Client: The target is a bacterial acyltransferase: MFCKIKKVFFVLIRGAIKQIDAFSPRLYMKLYNVYLKKNGIVLDGAPRYIHPSVKFDGKGYKKTFLGKDVVISRDSLLLNHDYSIACGFRSIGENVEHEAYWLKEIRVGKNTFVGANVSILPGTIIGENCIIGTGAVIKGFIPDDSIVIGNPAKIVGHTQEWAQRKKEEKDYFFE

The starting minibinder is: DEEEEEYFRNMDSFLRRMMRQGNFTESRSSRSRGAFSEAELERLFRRMRRELRQLYRRSPTGIISADDFERVLRKYGFRLN

Folding the sequences together gives this model.
């Protein structure tokens, strides 16, 4: 009984925290980082910004590792578990009483930018200083300093080299 | 090739960070001294890297799959927290 009440309470707190983003993203992120850490997400420093629409896997909080200055953009999804193996087992005649599933870690290294509508799948490790393009589906080891796009994901560039070119081109704005 | 070398240079950086954070497997029972010497650790690291390069070269996307990466790490005694 109290476990269900506690769960509802934390869901309501999460919802209230997420509403703060409309008024003060800094305060929102400060509070949301506290919420995420209390619920078991392993933080190495503080993420810089996680859009309120980002979904974490409820079974995977303790298996999710986020570094300092990580940015995760809207509609992105971090999945620690996968039930597809249960489907596979049924297809070869294995009728088990309980569904088989994977539950794996996800790691996102410091100063990595995750674009909008990215799916990060179970067991994925993303290094430091990476840029993950909008709509990518990531399942694997992404080394530091990688620019990644697509499904299947492909490394198409290197963040520091790209940043140096952009600095010289001067076609950007400051907020 | 140049892309493979960059991939593994950055992977080596990641692995060395993880080793600094302290997830080693003792090679012996709890009653023996299980600490790796620097030379033993380097030999282990080289063997692990060779296996990961084979996986990289067979990868159709140039990215080692999450399952293969985790399997190789476990084989060589690394635990990720």
């Amino acid at each position: 009984m109290f476990c269900k009440i506690k769960k509802v309470f934390f869901v309501l707190i999460r919802g209230a925290i997420k509403q703060i983003d409309a008024f003060s993203p800094r305060l929102y992120m400060k509070l949301y980082n506290v919420y995420l850490k209390k619920n078991g997400i392993v933080l190495d420093g503080a993420p810089r910004y996680i859009h309120p629409s980002v979904k974490f896997d409820g079974k995977g909080y303790k298996k999710t590792f986020l570094g300092k200055d990580v940015v995760i953009s809207r509609d992105s999804l971090l999945l620690n578990h996968d039930y597809s193996i249960a489907c596979g087992f049924r297809s070869i005649g294995e009728n088990v009483e309980h569904e088989a599933y994977w539950l794996k870690e996800i790691r996102v290294g410091k100063n990595t930018f995750v674009g909008a509508n990215v799916s990060i799948l179970p067991g994925t490790i993303i290094g430091e200083n990476c840029i993950i393009g909008t709509g990518a589906v990531i399942k694997g080891f992404i080394p530091d300093d990688s620019i990644v796009i697509g499904n299947p994901a492909k490394i198409v560039g290197h963040t520091q080299e790209w940043a140096q070119r952009k600095k010289e081109e001067k076609d950007y704005f400051f907020e | 090739d140049e892309e493979e070398e960059e991939y593994f240079r950055n992977m080596d950086s990641f692995l060395r960070r993880m080793m600094r954070q302290g997830n080693f497997t003792e090679s012996r029972s709890s009653r023996s001294r299980g600490a790796f010497s620097e030379a033993e650790l380097e030999r282990l690291f080289r063997r692990m890297r060779r296996e990961l390069r084979q996986l990289y070269r067979r990868s159709p996307t140039g990215i080692i799959s999450a399952d293969d990466f985790e399997r190789v790490l476990r084989k060589y005694g690394f635990r990720l927290n």

How does it sit?

Consultant: All structures and binding effects here are computed, not measured. The binder's first and third helices meet a hydrophobic target patch: Tyr7, Met11, Phe14 and Phe69 surround target Phe141, and the two phenylalanines also reach Ile125. Binder Arg17 forms salt bridges with target Glu128 and Asp144. Throughout, residues numbered above 100 are the target's, and the others are the binder's.

Client: The first step is Asn10Gly, in the first helix. The asparagine rests against Pro143 and Asp144 and hydrogen-bonds to the latter's backbone.

Consultant: Predicted affinity rises sharply, and this becomes the parent. Gly10 bonds backbone to backbone with Asp144, which also gains hydrogen bonds from Ser13 and the Phe14 backbone. Removing the side chain probably lets the helix settle closer to this target loop.

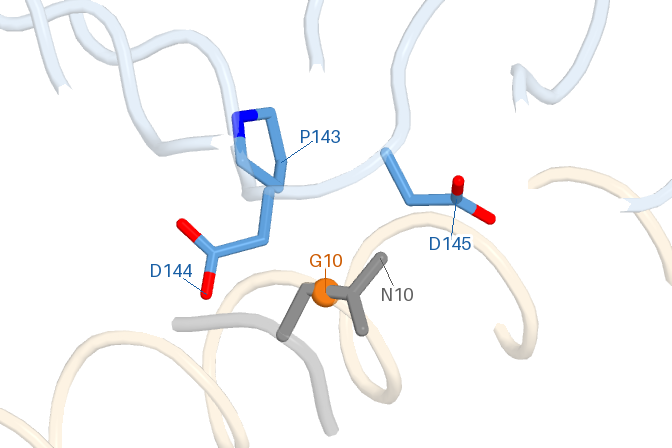
Asn10Gly beside target Pro143, Asp144 and Asp145, with the old side chain gray, the new one orange and the target's residues blue. Dashes in these pictures mark polar contacts in a single prediction; the description keeps to bonds found in a majority of the models.

Client: What about Phe69Ile, in the third helix, where the ring touches both Ile125 and Phe141?

Consultant: It ranks lower, so Phe69 stays. Isoleucine reaches only Phe141, while Tyr7 loses its packing on Phe141 and Phe14 its contact with Ile125. The shorter, branched side chain seems to support this cluster less well.

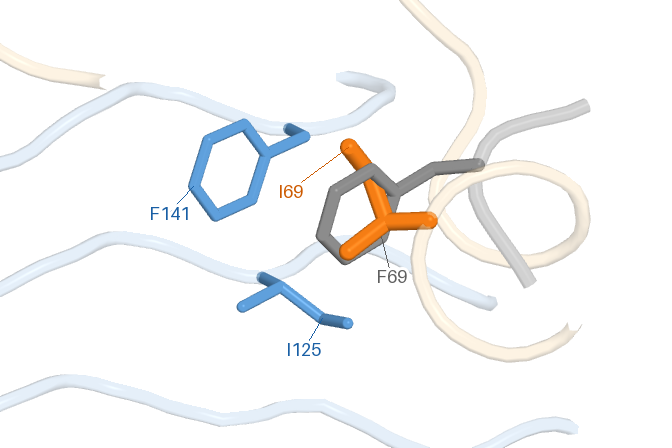
Phe69Ile with target Ile125 and Phe141.

Client: Next is Arg46Val/Ala66Ser/Glu70Leu. Arg46, in the second helix, has no lasting target contact. In the third, Ala66 lies against Gly123 and Gly140, and Glu70 sits near the similarly charged Glu105.

Consultant: The trio outperforms the parent in silico and is carried forward. Ser66 hydrogen-bonds to both glycine backbones, Leu70 meets Ile125, and Val46 stays off the target. New polar bonds, hydrophobic packing and relief of repulsion could each help, but their shares are unknown.

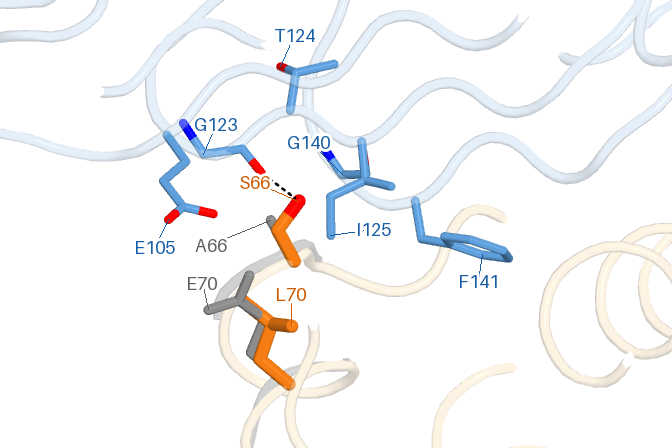
Ala66Ser and Glu70Leu near target Glu105, Gly123, Ile125 and Gly140.

Client: And Met11Leu/Ile63Leu/Phe69Pro? Met11 touches Phe141, Phe69 spans Ile125 and Phe141, and loop residue Ile63 nestles against Gly140, Ile142, Ala153 and Ile155.

Consultant: Predicted affinity falls steeply, and the changes are dropped. No reliable binding arrangement emerges. Proline is a plausible culprit, since it removes the ring and disrupts helices, but the leucines may contribute.

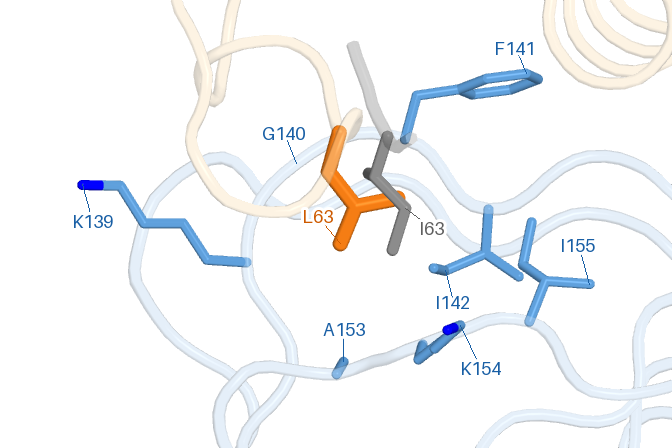
Ile63Leu among target Gly140, Ile142, Ala153 and Ile155.

Client: Arg58Ala changes a second-helix residue with no persistent target contact.

Consultant: The ranking is essentially level, and the parent stands. Alanine makes no contact either, so this charge appears dispensable.

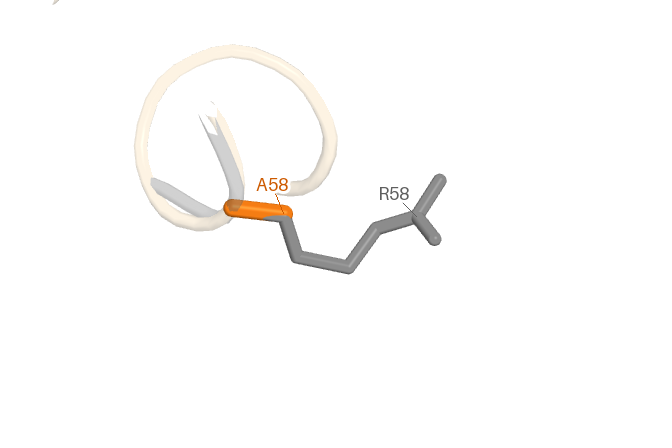
Arg58Ala, with no target residue close enough to draw.

Client: How about Glu5Asp? That first-helix glutamate has no regular partner on the target.

Consultant: Predicted affinity holds steady, and Glu5 remains. Aspartate keeps the charge and likewise stays out of the interface.

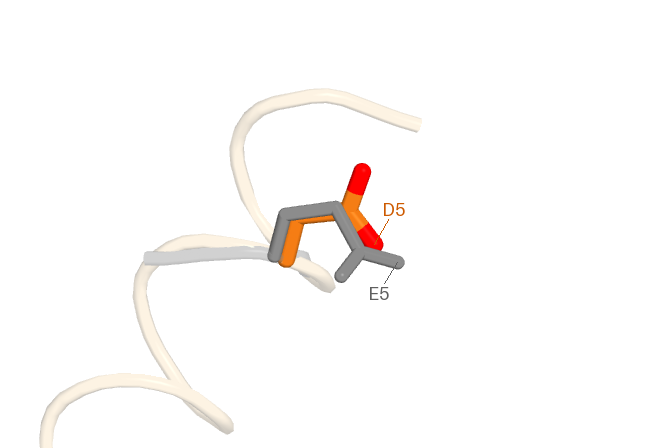
Glu5Asp, with no target residue nearby to show.

Client: Then comes Arg17Glu/Ser66Tyr/Leu80Ala. Arg17 pairs with Glu128 and Asp144, Ser66 bonds to Gly123 and Gly140, and Leu80, in the tail, leans on Arg107.

Consultant: This underperforms badly in silico and is discarded. The model finds no convincing placement. Glutamate would face two acids, tyrosine may crowd the glycines, and alanine offers less packing; any of these could be responsible.

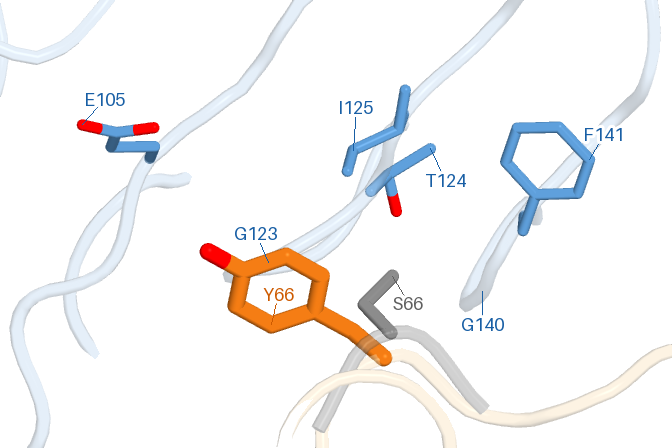
Ser66Tyr near target Gly123, Ile125 and Gly140.

Client: What of Glu6Gln/Ser65Ala/Asn81Gln? Glu6 lies against His158, loop residue Ser65 grazes Gly140 and Phe141, and terminal Asn81 brushes Arg107.

Consultant: It ranks about even, leaving the parent in place. Gln6 still touches His158, Ala65 skims Gly140, and Gln81 bonds to Arg107 through its backbone, while Ser66 loses its packing on Gly123. These look like minor adjustments at the rim.

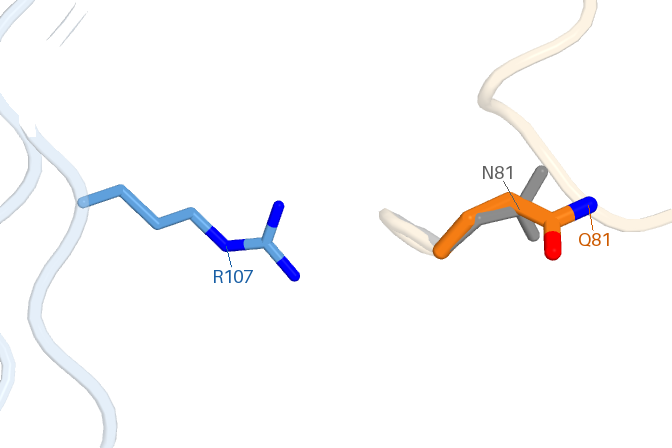
Asn81Gln beside target Arg107.

Client: Consider Glu6Arg/Ser66Ala/Leu70Gln. The old residues contact His158, the Gly123 and Gly140 backbones, and Ile125, respectively.

Consultant: Predicted affinity falls, so the parent is kept. Arg6 adds a salt bridge to Glu161, but Ala66 cannot make serine's hydrogen bonds, and Gln70 puts a polar group against Ile125. Those costs may outweigh the new charge pair.

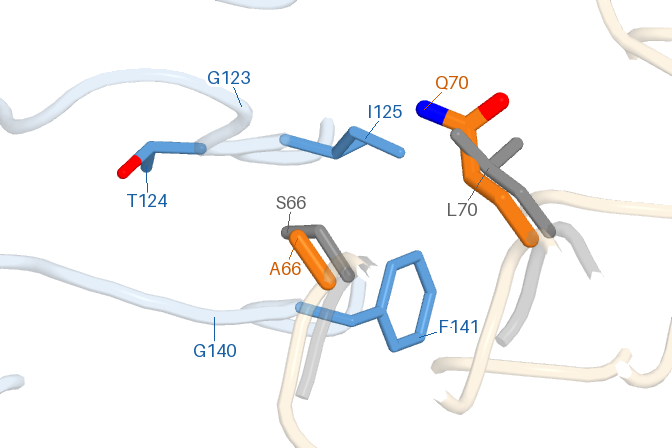
Ser66Ala and Leu70Gln with target Gly123, Ile125 and Gly140.

Client: And Gly10Tyr/Arg17Gln/Thr61Ile? Gly10 has its backbone bond to Asp144, Arg17 its two salt bridges, and loop residue Thr61 touches Pro152.

Consultant: The design ranks far lower and is set aside. It has no dependable docked position. Tyrosine probably obstructs the close approach to Asp144, and glutamine cannot form salt bridges, though neither change is tested alone.

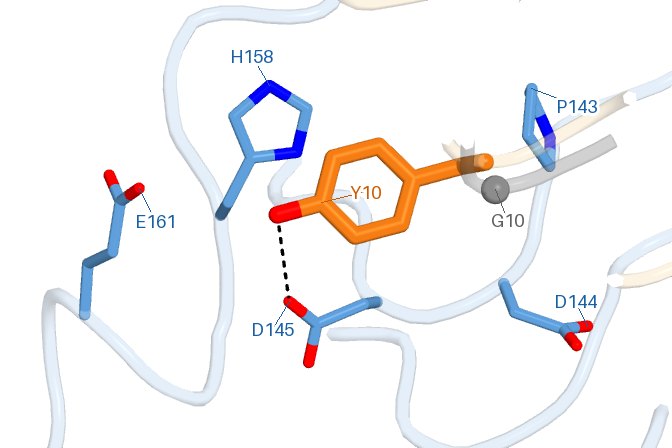
Gly10Tyr near target Pro143, Asp144 and Asp145.

Client: Ile64His alters a loop residue whose backbone bonds to that of Phe141.

Consultant: In silico it underperforms, and Ile64 is retained. Histidine keeps the bond and adds packing on Phe141, but Tyr7 loses both its hydrogen bond and its packing there. The new ring may displace Tyr7, a loss that extra contacts from Ile63 and Ser66 apparently do not repay.

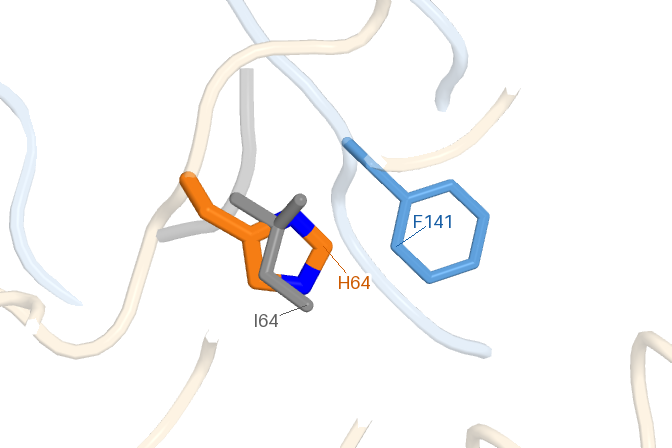
Ile64His beside target Phe141.

Client: Now Gly10Ala/Phe14Tyr/Thr61Asn. Gly10 and the Phe14 backbone bond to Asp144, the Phe14 ring covers Ile125, Gly127 and Phe141, and Thr61 meets Pro152.

Consultant: There is a large fall in predicted affinity, so none is adopted. Ala10 touches Pro143, Tyr14 keeps the ring contacts, and Asn61 bonds to the Ala153 backbone. However, positions 10, 13 and 14 all lose their hydrogen bonds to Asp144. Even a methyl group may hold the helix away, although the tyrosine could share the blame.

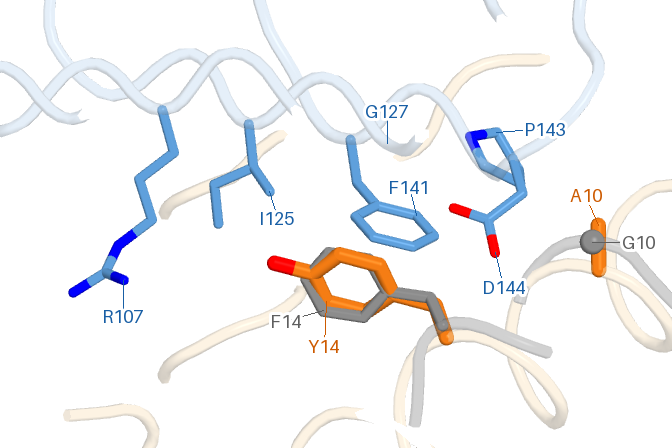
Gly10Ala and Phe14Tyr with target Ile125, Phe141, Pro143 and Asp144.

Client: What happens with Glu6Gln/Gly22Gln/Glu26Asn? Glu6 touches His158, while Gly22 in the first helix and Glu26 in the following loop have no stable target contacts.

Consultant: It ranks higher and becomes the parent. Gln6 bonds to the Gly157 backbone, Arg9 gains a salt bridge with Glu161, and Phe14 and Ser66 add packing on Asp144 and Ile125, respectively. Gln22 and Asn26 remain off the target, though replacing glycine may steady the helix. Glu6Gln brought no gain in its earlier combination, so it cannot take sole credit.

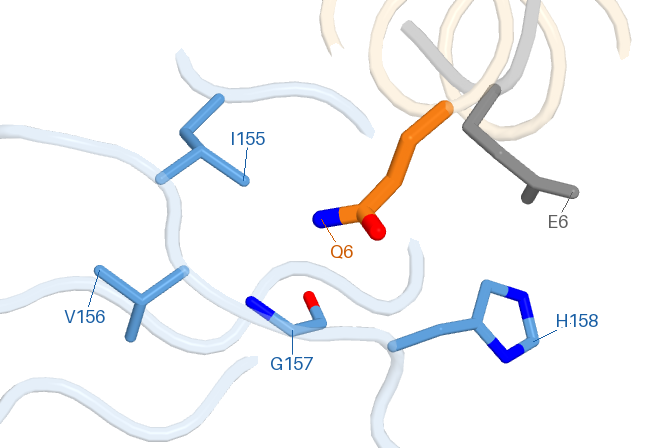
Glu6Gln near target Gly157 and His158.

Client: Next, Gly34Thr/Phe36Tyr/Asn81Gln. The first two are loop residues without steady target contacts, and the Asn81 backbone bonds to Arg107.

Consultant: Predicted affinity barely moves, and the parent carries on. The loop residues still find no partner, and Gln81 keeps a bond that needs no particular side chain.

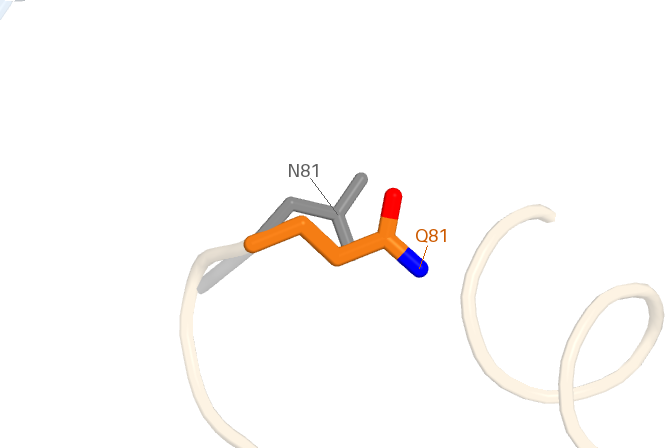
Asn81Gln, shown without neighboring target residues.

Client: How does Met11Trp/Ser13His/Asn81Phe fare? Met11 touches Phe141, Ser13 bonds to Asp144, and Asn81 holds Arg107 by its backbone.

Consultant: It ranks much lower and is not kept. Trp11 reaches Phe141 and Pro143, and His13 still bonds to Asp144, but Phe81 only grazes Arg107. The hydrogen bonds from Tyr7 to Phe141 and from Phe14 to Asp144 disappear, suggesting that the added bulk shifts the first helix.

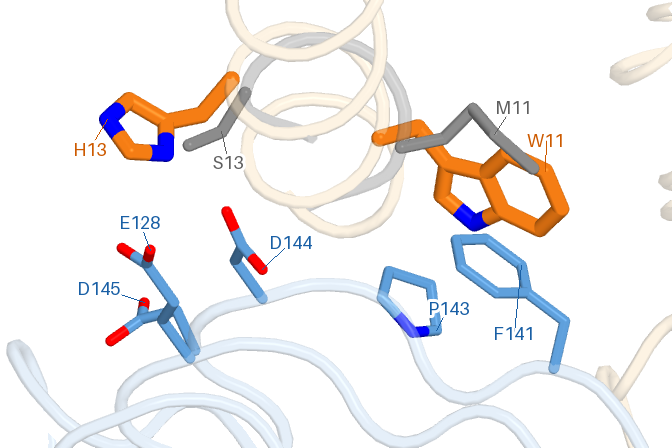
Met11Trp and Ser13His with target Phe141, Pro143 and Asp144.

Client: And Ala35Gly/Leu44Ala/Asn81Gln? Loop residue Ala35 and second-helix Leu44 have no sustained target contact, and Asn81 has its backbone bond to Arg107.

Consultant: In silico it roughly matches the parent, which stays. Gly35 and Ala44 remain outside the interface and Gln81 preserves the bond. Ser66 loses contact with Ile125, at little apparent cost.

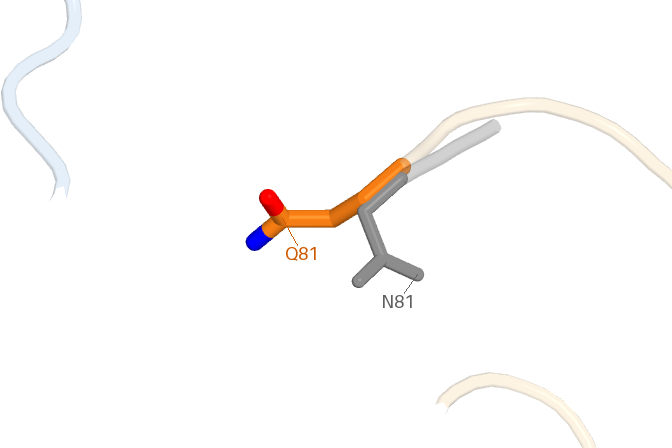
Asn81Gln, with no target residue within drawing range.

Client: Which design comes out best overall?

Consultant: The one carrying Glu6Gln/Asn10Gly/Gly22Gln/Glu26Asn/Arg46Val/Ala66Ser/Glu70Leu. It ranks far above the start, with a confidently predicted interface. Its sequence is: DEEEEQYFRGMDSFLRRMMRQQNFTNSRSSRSRGAFSEAELERLFVRMRRELRQLYRRSPTGIISSDDFLRVLRKYGFRLN

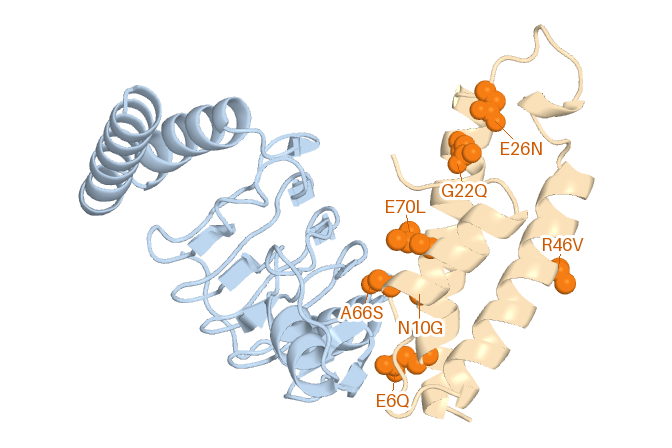
The final complex, with the target pale blue, the binder pale orange and side chains that differ from the start as orange spheres.

Client: So what does this target want from a binder?

Consultant: The predictions favor a hydrophobic cluster over target Ile125 and Phe141, supplied by Met11, Phe14, Phe69 and Leu70, with Ile63 packed alongside and Tyr7 and Ile64 bonding to the Phe141 backbone. They favor glycine at position 10, which appears to let it, Ser13 and Phe14 hydrogen-bond to Asp144. A small hydroxyl side chain at 66 suits the target's glycine backbones, and Arg17 and Arg9 complement its acids, though that evidence comes from combined changes and modelled contacts.

They disfavor trading the ring at 69 for isoleucine, or putting histidine at 64. Combinations that add bulk at 10, 11, 13 or 66, or remove the positive charge at 17, also rank far lower. Positions 5 and 58 tolerate the changes tried, and 81 accepts glutamine. Above all, the predictions suggest that a new contact is worth little if it unseats the first helix from Phe141 and Asp144.